Designing a minibinder for an IS66 family transposase

The target was the IS66 family transposase from Segatella copri.

Target sequence: MADIHIDIERMIMHSNYLLEVDNSSASNGLSDMERKQYLDQIKELVQTVQTLLDANIALGNKQKELQAEADRKIAGLQDQVDKLTGELQARRRKMHGKNNEKQTGDKSVNTGKTKDEEEGGGIHREWM

Starting binder: MEEEQKKQLEEVIDKLIPLIKKMRKEASKEDKMILFLLFKMVWYLIQRFPKNTFDPDFSEDFFEKFIKAWKEFYPDLKDKYYKEK

Here is the predicted structure of the unmutated complex.
């Protein structure tokens, strides 16, 4: 990554230098006008390449940000799951340790009424 | 977004290839060095996309052209760069 930025800066510097140097002159098979046109086209392409590189870096940074946000949401959900799981386990322990008390406070009414019906009638399960 | 960047890179390549062909025979060694560096950067950008972003034939065609340009321009860059000493 750092290498590509350095290469882009070098290309810009070299292009500007070549446009400013009257030259080295002799070696070109191109007219001055044609050479200037080609160097200008190269500058345009270098600018486009720089834009694409910056966009690629920005996309990678955005992906890292989105991943970090997702990780935070997952951690929050895991916390909620852990809390609910602990509450559920605590309720199970209370049910095991308090069977007697639960029955005394409940529907201990009805003479000769059948406990069978109450066993068969676990009414509050409809939607689970 | 990734598709738009892919399209822009393909347009750069389409413009770059004619410049390479024209300047390879007519430009000075210094101008050719700039073209080679630009070619190197385009090749680098292609590799930054996911591997299957470009058609395999497209990627191999560009890589082949890059290697060919490397062989033609590398002696000039190498001599200029190393003979400085």

Every structure and every effect on binding described here was computed rather than measured.

The first trial was Glu30Lys, and predicted binding held about level. The replacement reversed a charge in the binder's second helix, but neither version could be placed reliably on the target, so there were no contacts to compare. The starting design remained the template, the best design so far and the basis for the next trial.

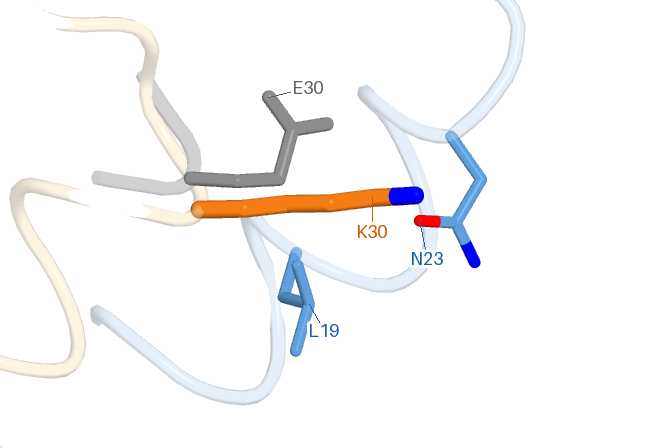
Glu30Lys near target Leu19 and Asn23, with the old binder laid onto the new pose, the old side chain gray, the new one orange and target residues blue. In every panel, a dashed line is a polar contact in that particular model; the text counts only contacts that most of the models share.

For Lys22Phe + Leu38Pro, predicted binding was lower. The pair put an aromatic ring in the first helix and a proline in the second. Proline tends to break helices, but the position on the target was still uncertain and neither replacement could be singled out.

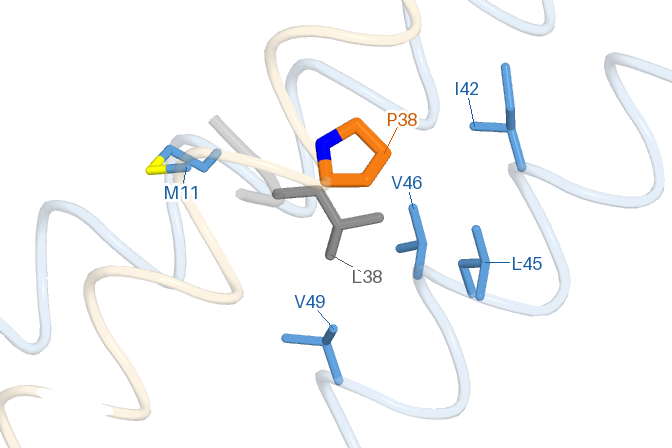
Leu38Pro with target Met11, Ile42, Leu45, Val46 and Val49.

The Leu38Asn variant, set against the template, was a weaker binder in the prediction. Again there were no dependable contacts. Asparagine, like proline, is less hydrophobic than leucine and less suited to a helix, so either property may have mattered.

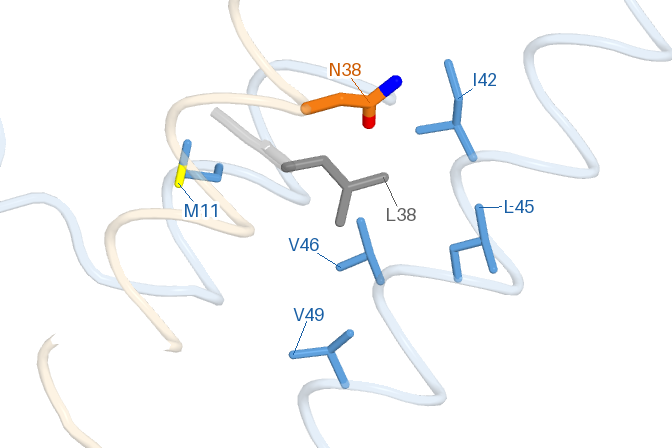
Leu38Asn with target Met11, Ile42, Leu45, Val46 and Val49.

Leu19His destabilized the modelled complex. It put a polar ring in place of a hydrophobic side chain in the first helix, and how the binder sat on the target remained unresolved.

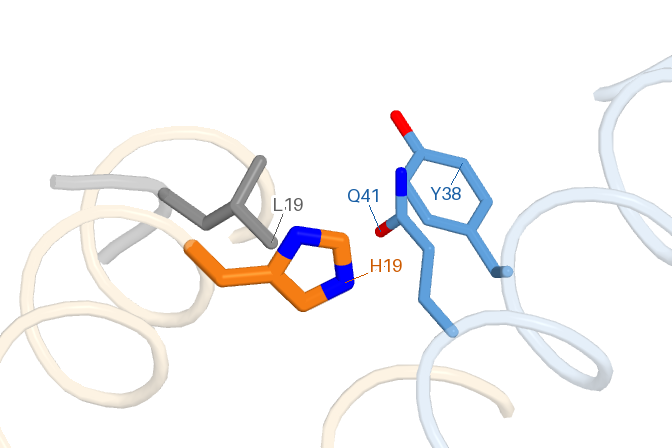
Leu19His near target Tyr38 and Gln41, with the old binder laid onto the new pose.

With Leu19Gln at the same position, predicted binding worsened. Glutamine sits comfortably in helices, which suggested that leucine offered something more, perhaps its shape and nonpolar surface. No reliable contacts were available to confirm this.

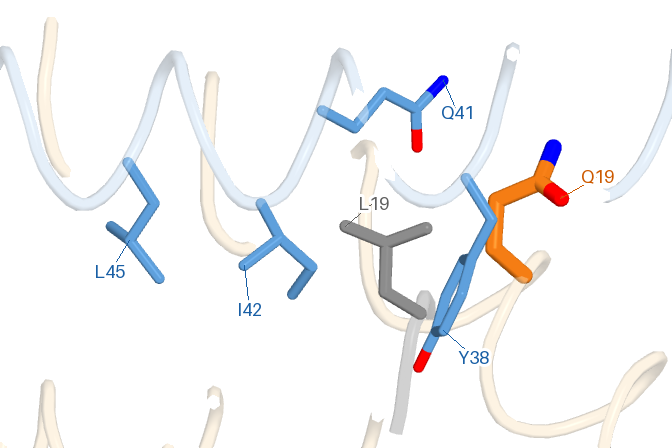
Leu19Gln with target Tyr38, Gln41, Ile42 and Leu45.

For Glu26Lys, predicted binding was far higher. The binder now took up a well-defined position, with Lys26, at the end of its first helix, lying against Gly29 and Leu30 in a target loop and sharing a backbone-to-backbone hydrogen bond with Gly29. Any residue here could in principle offer that backbone, so lysine's advantage may have come from its long, flexible chain or from removing a negative charge near target Glu34. This variant became the template.

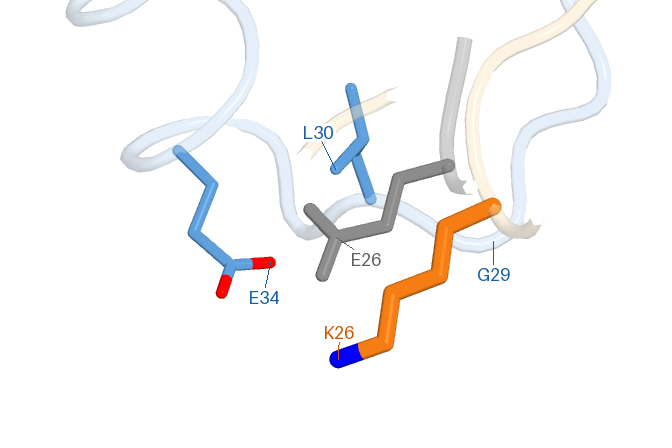
Glu26Lys with target Gly29, Leu30 and Glu34.

The Lys22Gln + Lys26Arg variant was predicted to be a far weaker binder than the template. Locally it looked attractive: Gln22 still rested on target Tyr38 and added a hydrogen bond to it, while Arg26 stayed against the loop and formed a salt bridge with target Glu34. But the binder shifted, and its Ile34, Leu37 and Lys40 lost contact with target Leu19, His14 and Met11, respectively. The new polar bonds apparently did not make up for that packing.

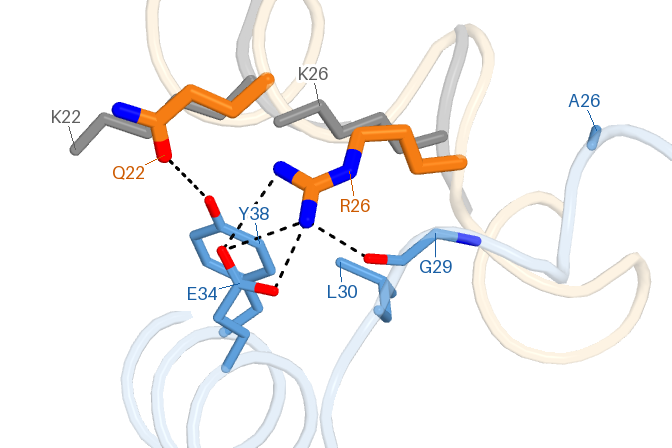
Lys22Gln + Lys26Arg with target Gly29, Leu30, Glu34 and Tyr38, the old binder laid onto the new pose.

Leu37Ser made the computed complex less stable. From the second helix, leucine had covered target Met11, His14 and Ser15, whereas serine only grazed Met11. The binder moved, and its Met41 left target Ile12. A small polar side chain seemed unable to fill this space.

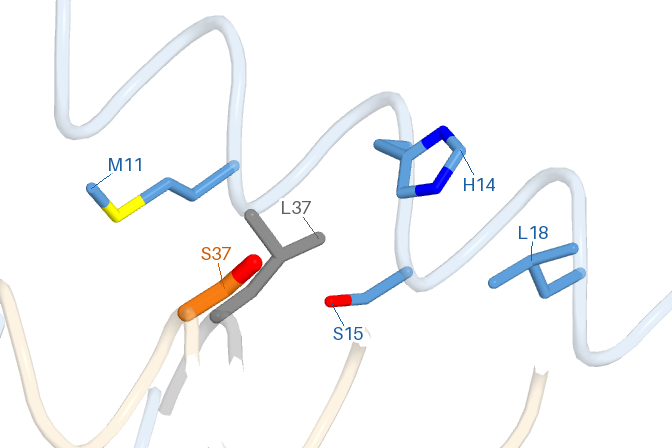
Leu37Ser with target Met11, His14, Ser15 and Leu18.

Next came Lys26Phe + Ala27Gly, and predicted binding worsened sharply. Lys26 and Ala27, in the adjoining binder loop, had both touched target Leu30, and the variant no longer had a settled position at all. A bulky ring, a looser loop or both could have been responsible.

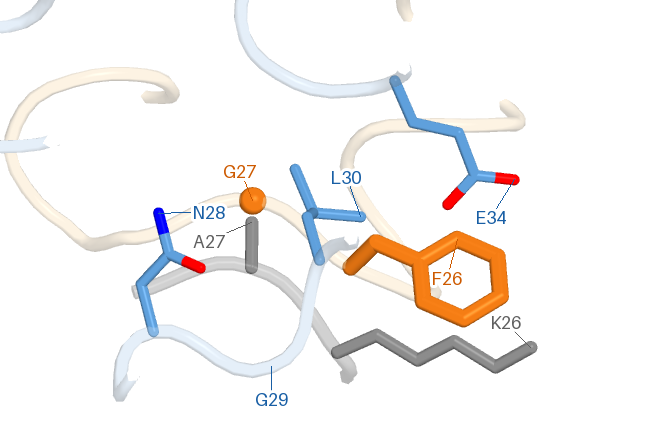
Lys26Phe + Ala27Gly with target Asn28, Gly29, Leu30 and Glu34.

For Tyr74Glu, predicted binding was about steady. Neither side chain at this loop position consistently touched the target, which may be why so different a residue was tolerated. The template stayed as it was.

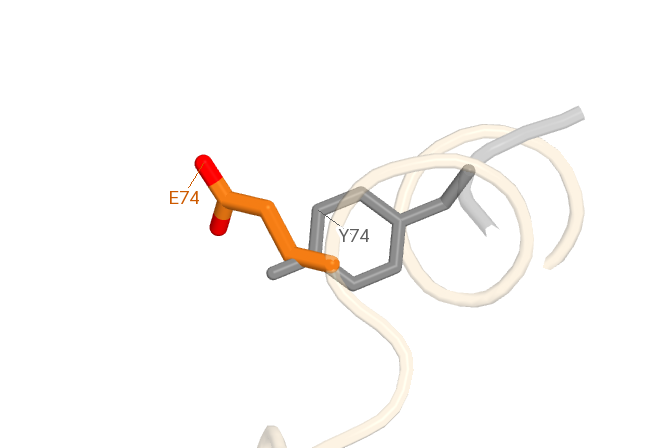
Tyr74Glu, with the old binder laid onto the new pose and no target residue close enough to draw.

The Ile34Leu + Arg48Gln variant was predicted to bind more strongly than the template. In the second helix, Ile34 had touched target Leu18 and Leu19. Leucine, which branches farther from the backbone, kept both and also reached target Ser15 and Ile42. Gln48, like the arginine, lay against target Ile4 and hydrogen-bonded to target Asn56, now through a backbone atom. The broader packing was a plausible explanation, though neither replacement was tried alone. Both joined the template.

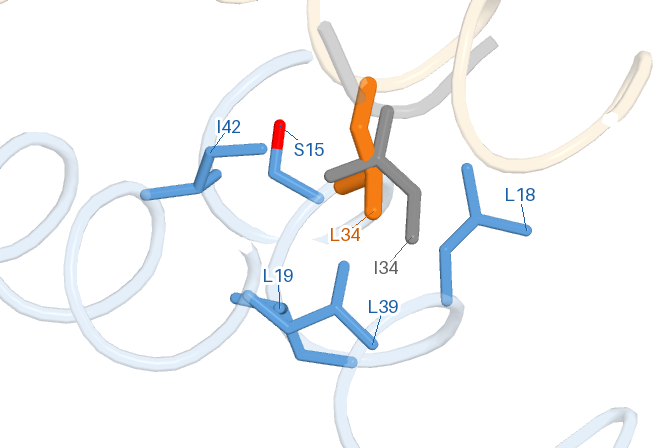
Ile34Leu with target Ser15, Leu18, Leu19, Leu39 and Ile42.

Tyr44Met greatly destabilized the modelled complex. The tyrosine, in the second helix, had spread across target Ile4, Asp7, Ile8 and Met11, while methionine only brushed Ile4. Binder Lys26 also lost its backbone bond to target Gly29, and binder Leu37 left target His14. A slender hydrophobic chain seemed a poor substitute for a broad ring.

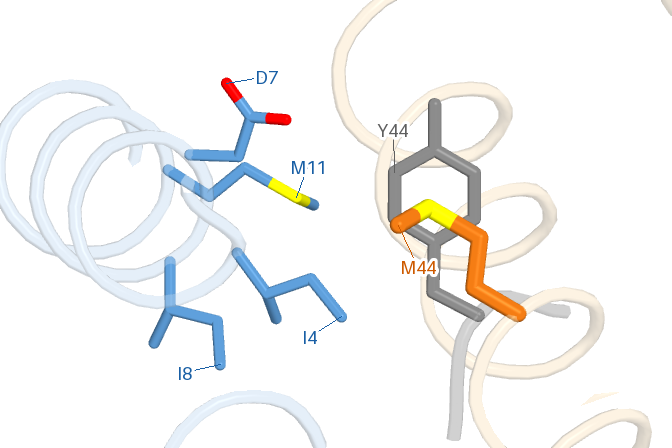
Tyr44Met with target Ile4, Asp7, Ile8 and Met11.

With Leu35Phe + Leu45Asp, predicted binding fell steeply. Both sat in the second helix, where Leu35 had lightly touched target Ile42 and Leu45 had nestled among target Ile8, Val49 and Leu52. The variant could no longer be placed with confidence. Burying a charge in that hydrophobic patch was the likelier problem, but the phenylalanine could not be ruled out.

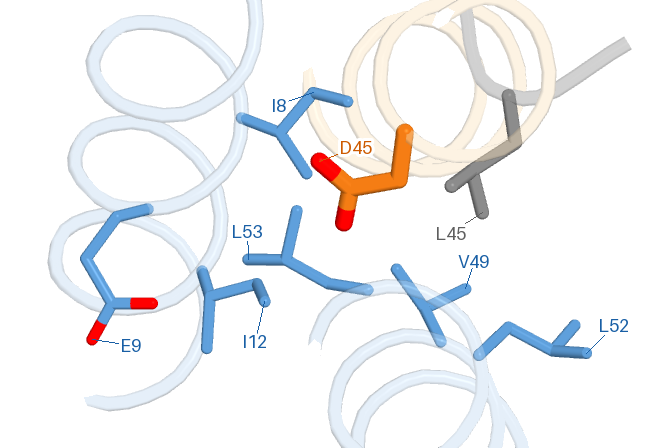
Leu45Asp with target Ile8, Val49, Leu52 and their neighbors, the variant laid onto the earlier design's pose.

For Leu16Ile + Leu19Phe, predicted binding was lower. Position 16 lost its faint contact with target Leu45, while Phe19 met target Tyr38 and Gln41 as leucine had. Binder Met23 traded target Ile42 for Leu30, and binder Asp31 reached target Tyr38, but binder Gln5 and Lys22 came away from target Ala55 and Tyr38. The new shapes may have disturbed the fit along the first helix.

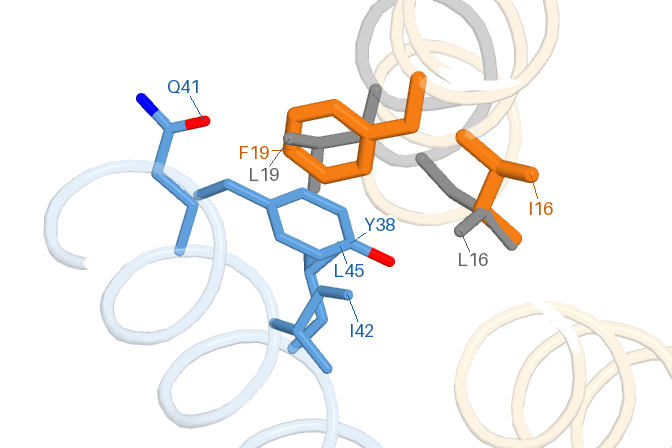
Leu16Ile + Leu19Phe with target Tyr38, Gln41, Ile42 and Leu45.

The Pro50Asn variant was a stronger binder than the template in the prediction. Position 50, late in the second helix, made no lasting target contact before or after. Elsewhere, binder Glu30 gained packing against target Leu18, and binder Asn52 formed a backbone hydrogen bond with target Gln63. Removing the rigid proline may have let the helix settle more favorably. The replacement was carried into the template.

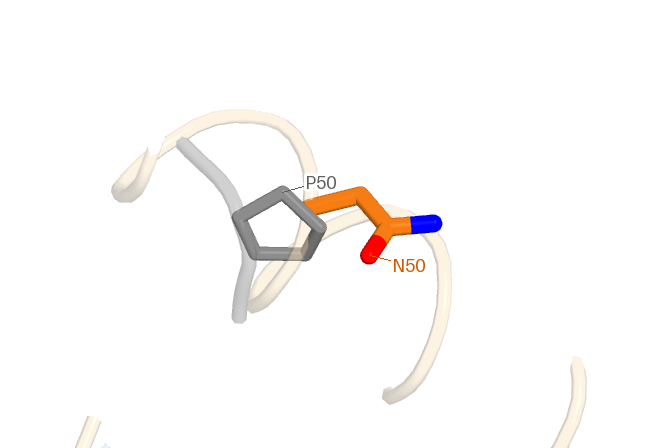
Pro50Asn, with no target residue close enough to draw.

Lys15Gln + Tyr44Met left the modelled complex much less stable. Gln15, in the first helix, kept lysine's contact with target Leu45 and added a hydrogen bond to target Gln41. Met44 lost the tyrosine's whole patch and only skimmed target Leu53. The binder shifted, gaining contacts around the turn between its first two helices but losing those of its Gln5, Leu9 and Glu30 with target Ala55, Leu52 and Leu18. Tyr44Met alone had been very costly in an earlier template, making it the probable cause.

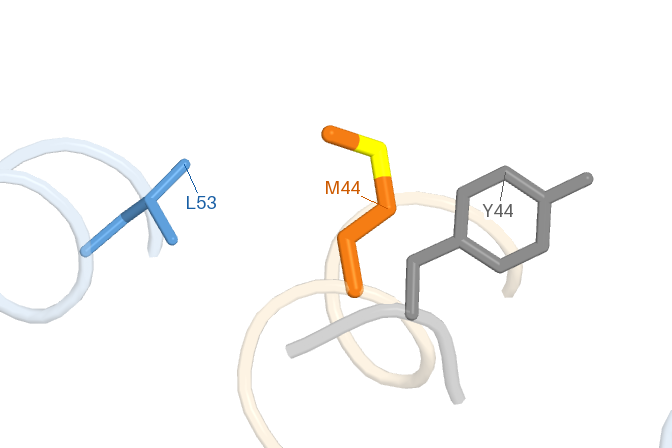
Tyr44Met near target Leu53, with the old binder laid onto the new pose.

With Tyr82Lys, predicted binding dropped markedly. Neither residue, in the binder's tail, made a consistent target contact. Yet the binder moved: its Ser28 and Asp31 met target Asn28 and Arg35, and its Glu30 left target Leu18. These contacts did not explain so large a loss, and the tyrosine may have supported the binder's own fold.

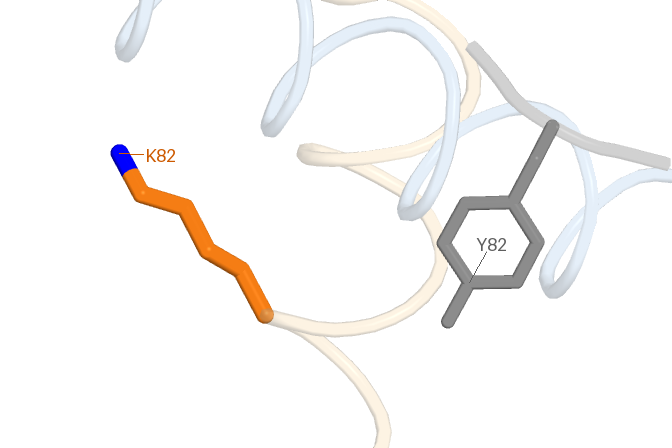
Tyr82Lys, with the old binder laid onto the new pose and no target residue close enough to draw.

The best design overall carried Glu26Lys + Ile34Leu + Arg48Gln + Pro50Asn. It had a well-defined modelled interface and was predicted to bind far better than the starting design.

Final binder: MEEEQKKQLEEVIDKLIPLIKKMRKKASKEDKMLLFLLFKMVWYLIQQFNKNTFDPDFSEDFFEKFIKAWKEFYPDLKDKYYKEK

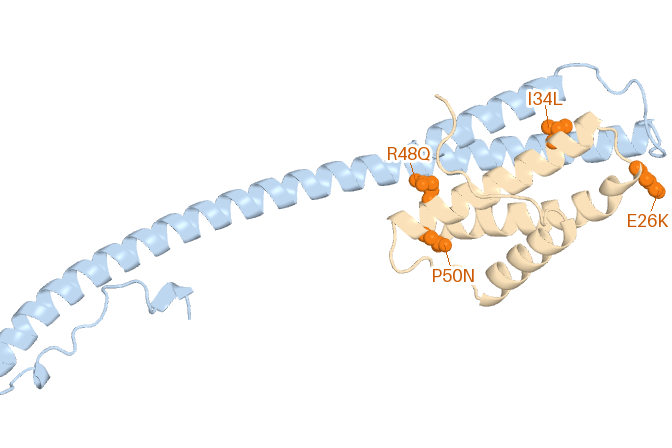
The whole final complex, with the target pale blue, the binder pale orange and the side chains that differ from the start as orange spheres.

For this target, the predictions favored two binder helices presenting a long, mostly hydrophobic face. In the second helix, that meant an aromatic Tyr44 over target Ile4, Asp7, Ile8 and Met11, and Leu37 against target Met11 and His14. It also meant Leu34 at target Leu18, Leu19 and Ile42, Leu38 at target Ile42, Leu45 and Val46, and Leu45 at target Ile8, Val49 and Leu52. Binder Met41 and Phe49 extended this face, though neither was varied. In the first helix, the predictions favored Leu19 beside target Tyr38 and Gln41, and Lys26 rather than glutamate at the target's Gly29 and Leu30 loop. Away from direct contact, they preferred asparagine to proline at binder position 50 and tyrosine to lysine at 82.

The predictions argued against small or polar side chains in the hydrophobic face, against giving up the ring at binder position 44, and against gaining a hydrogen bond or salt bridge at the expense of packing along the helices.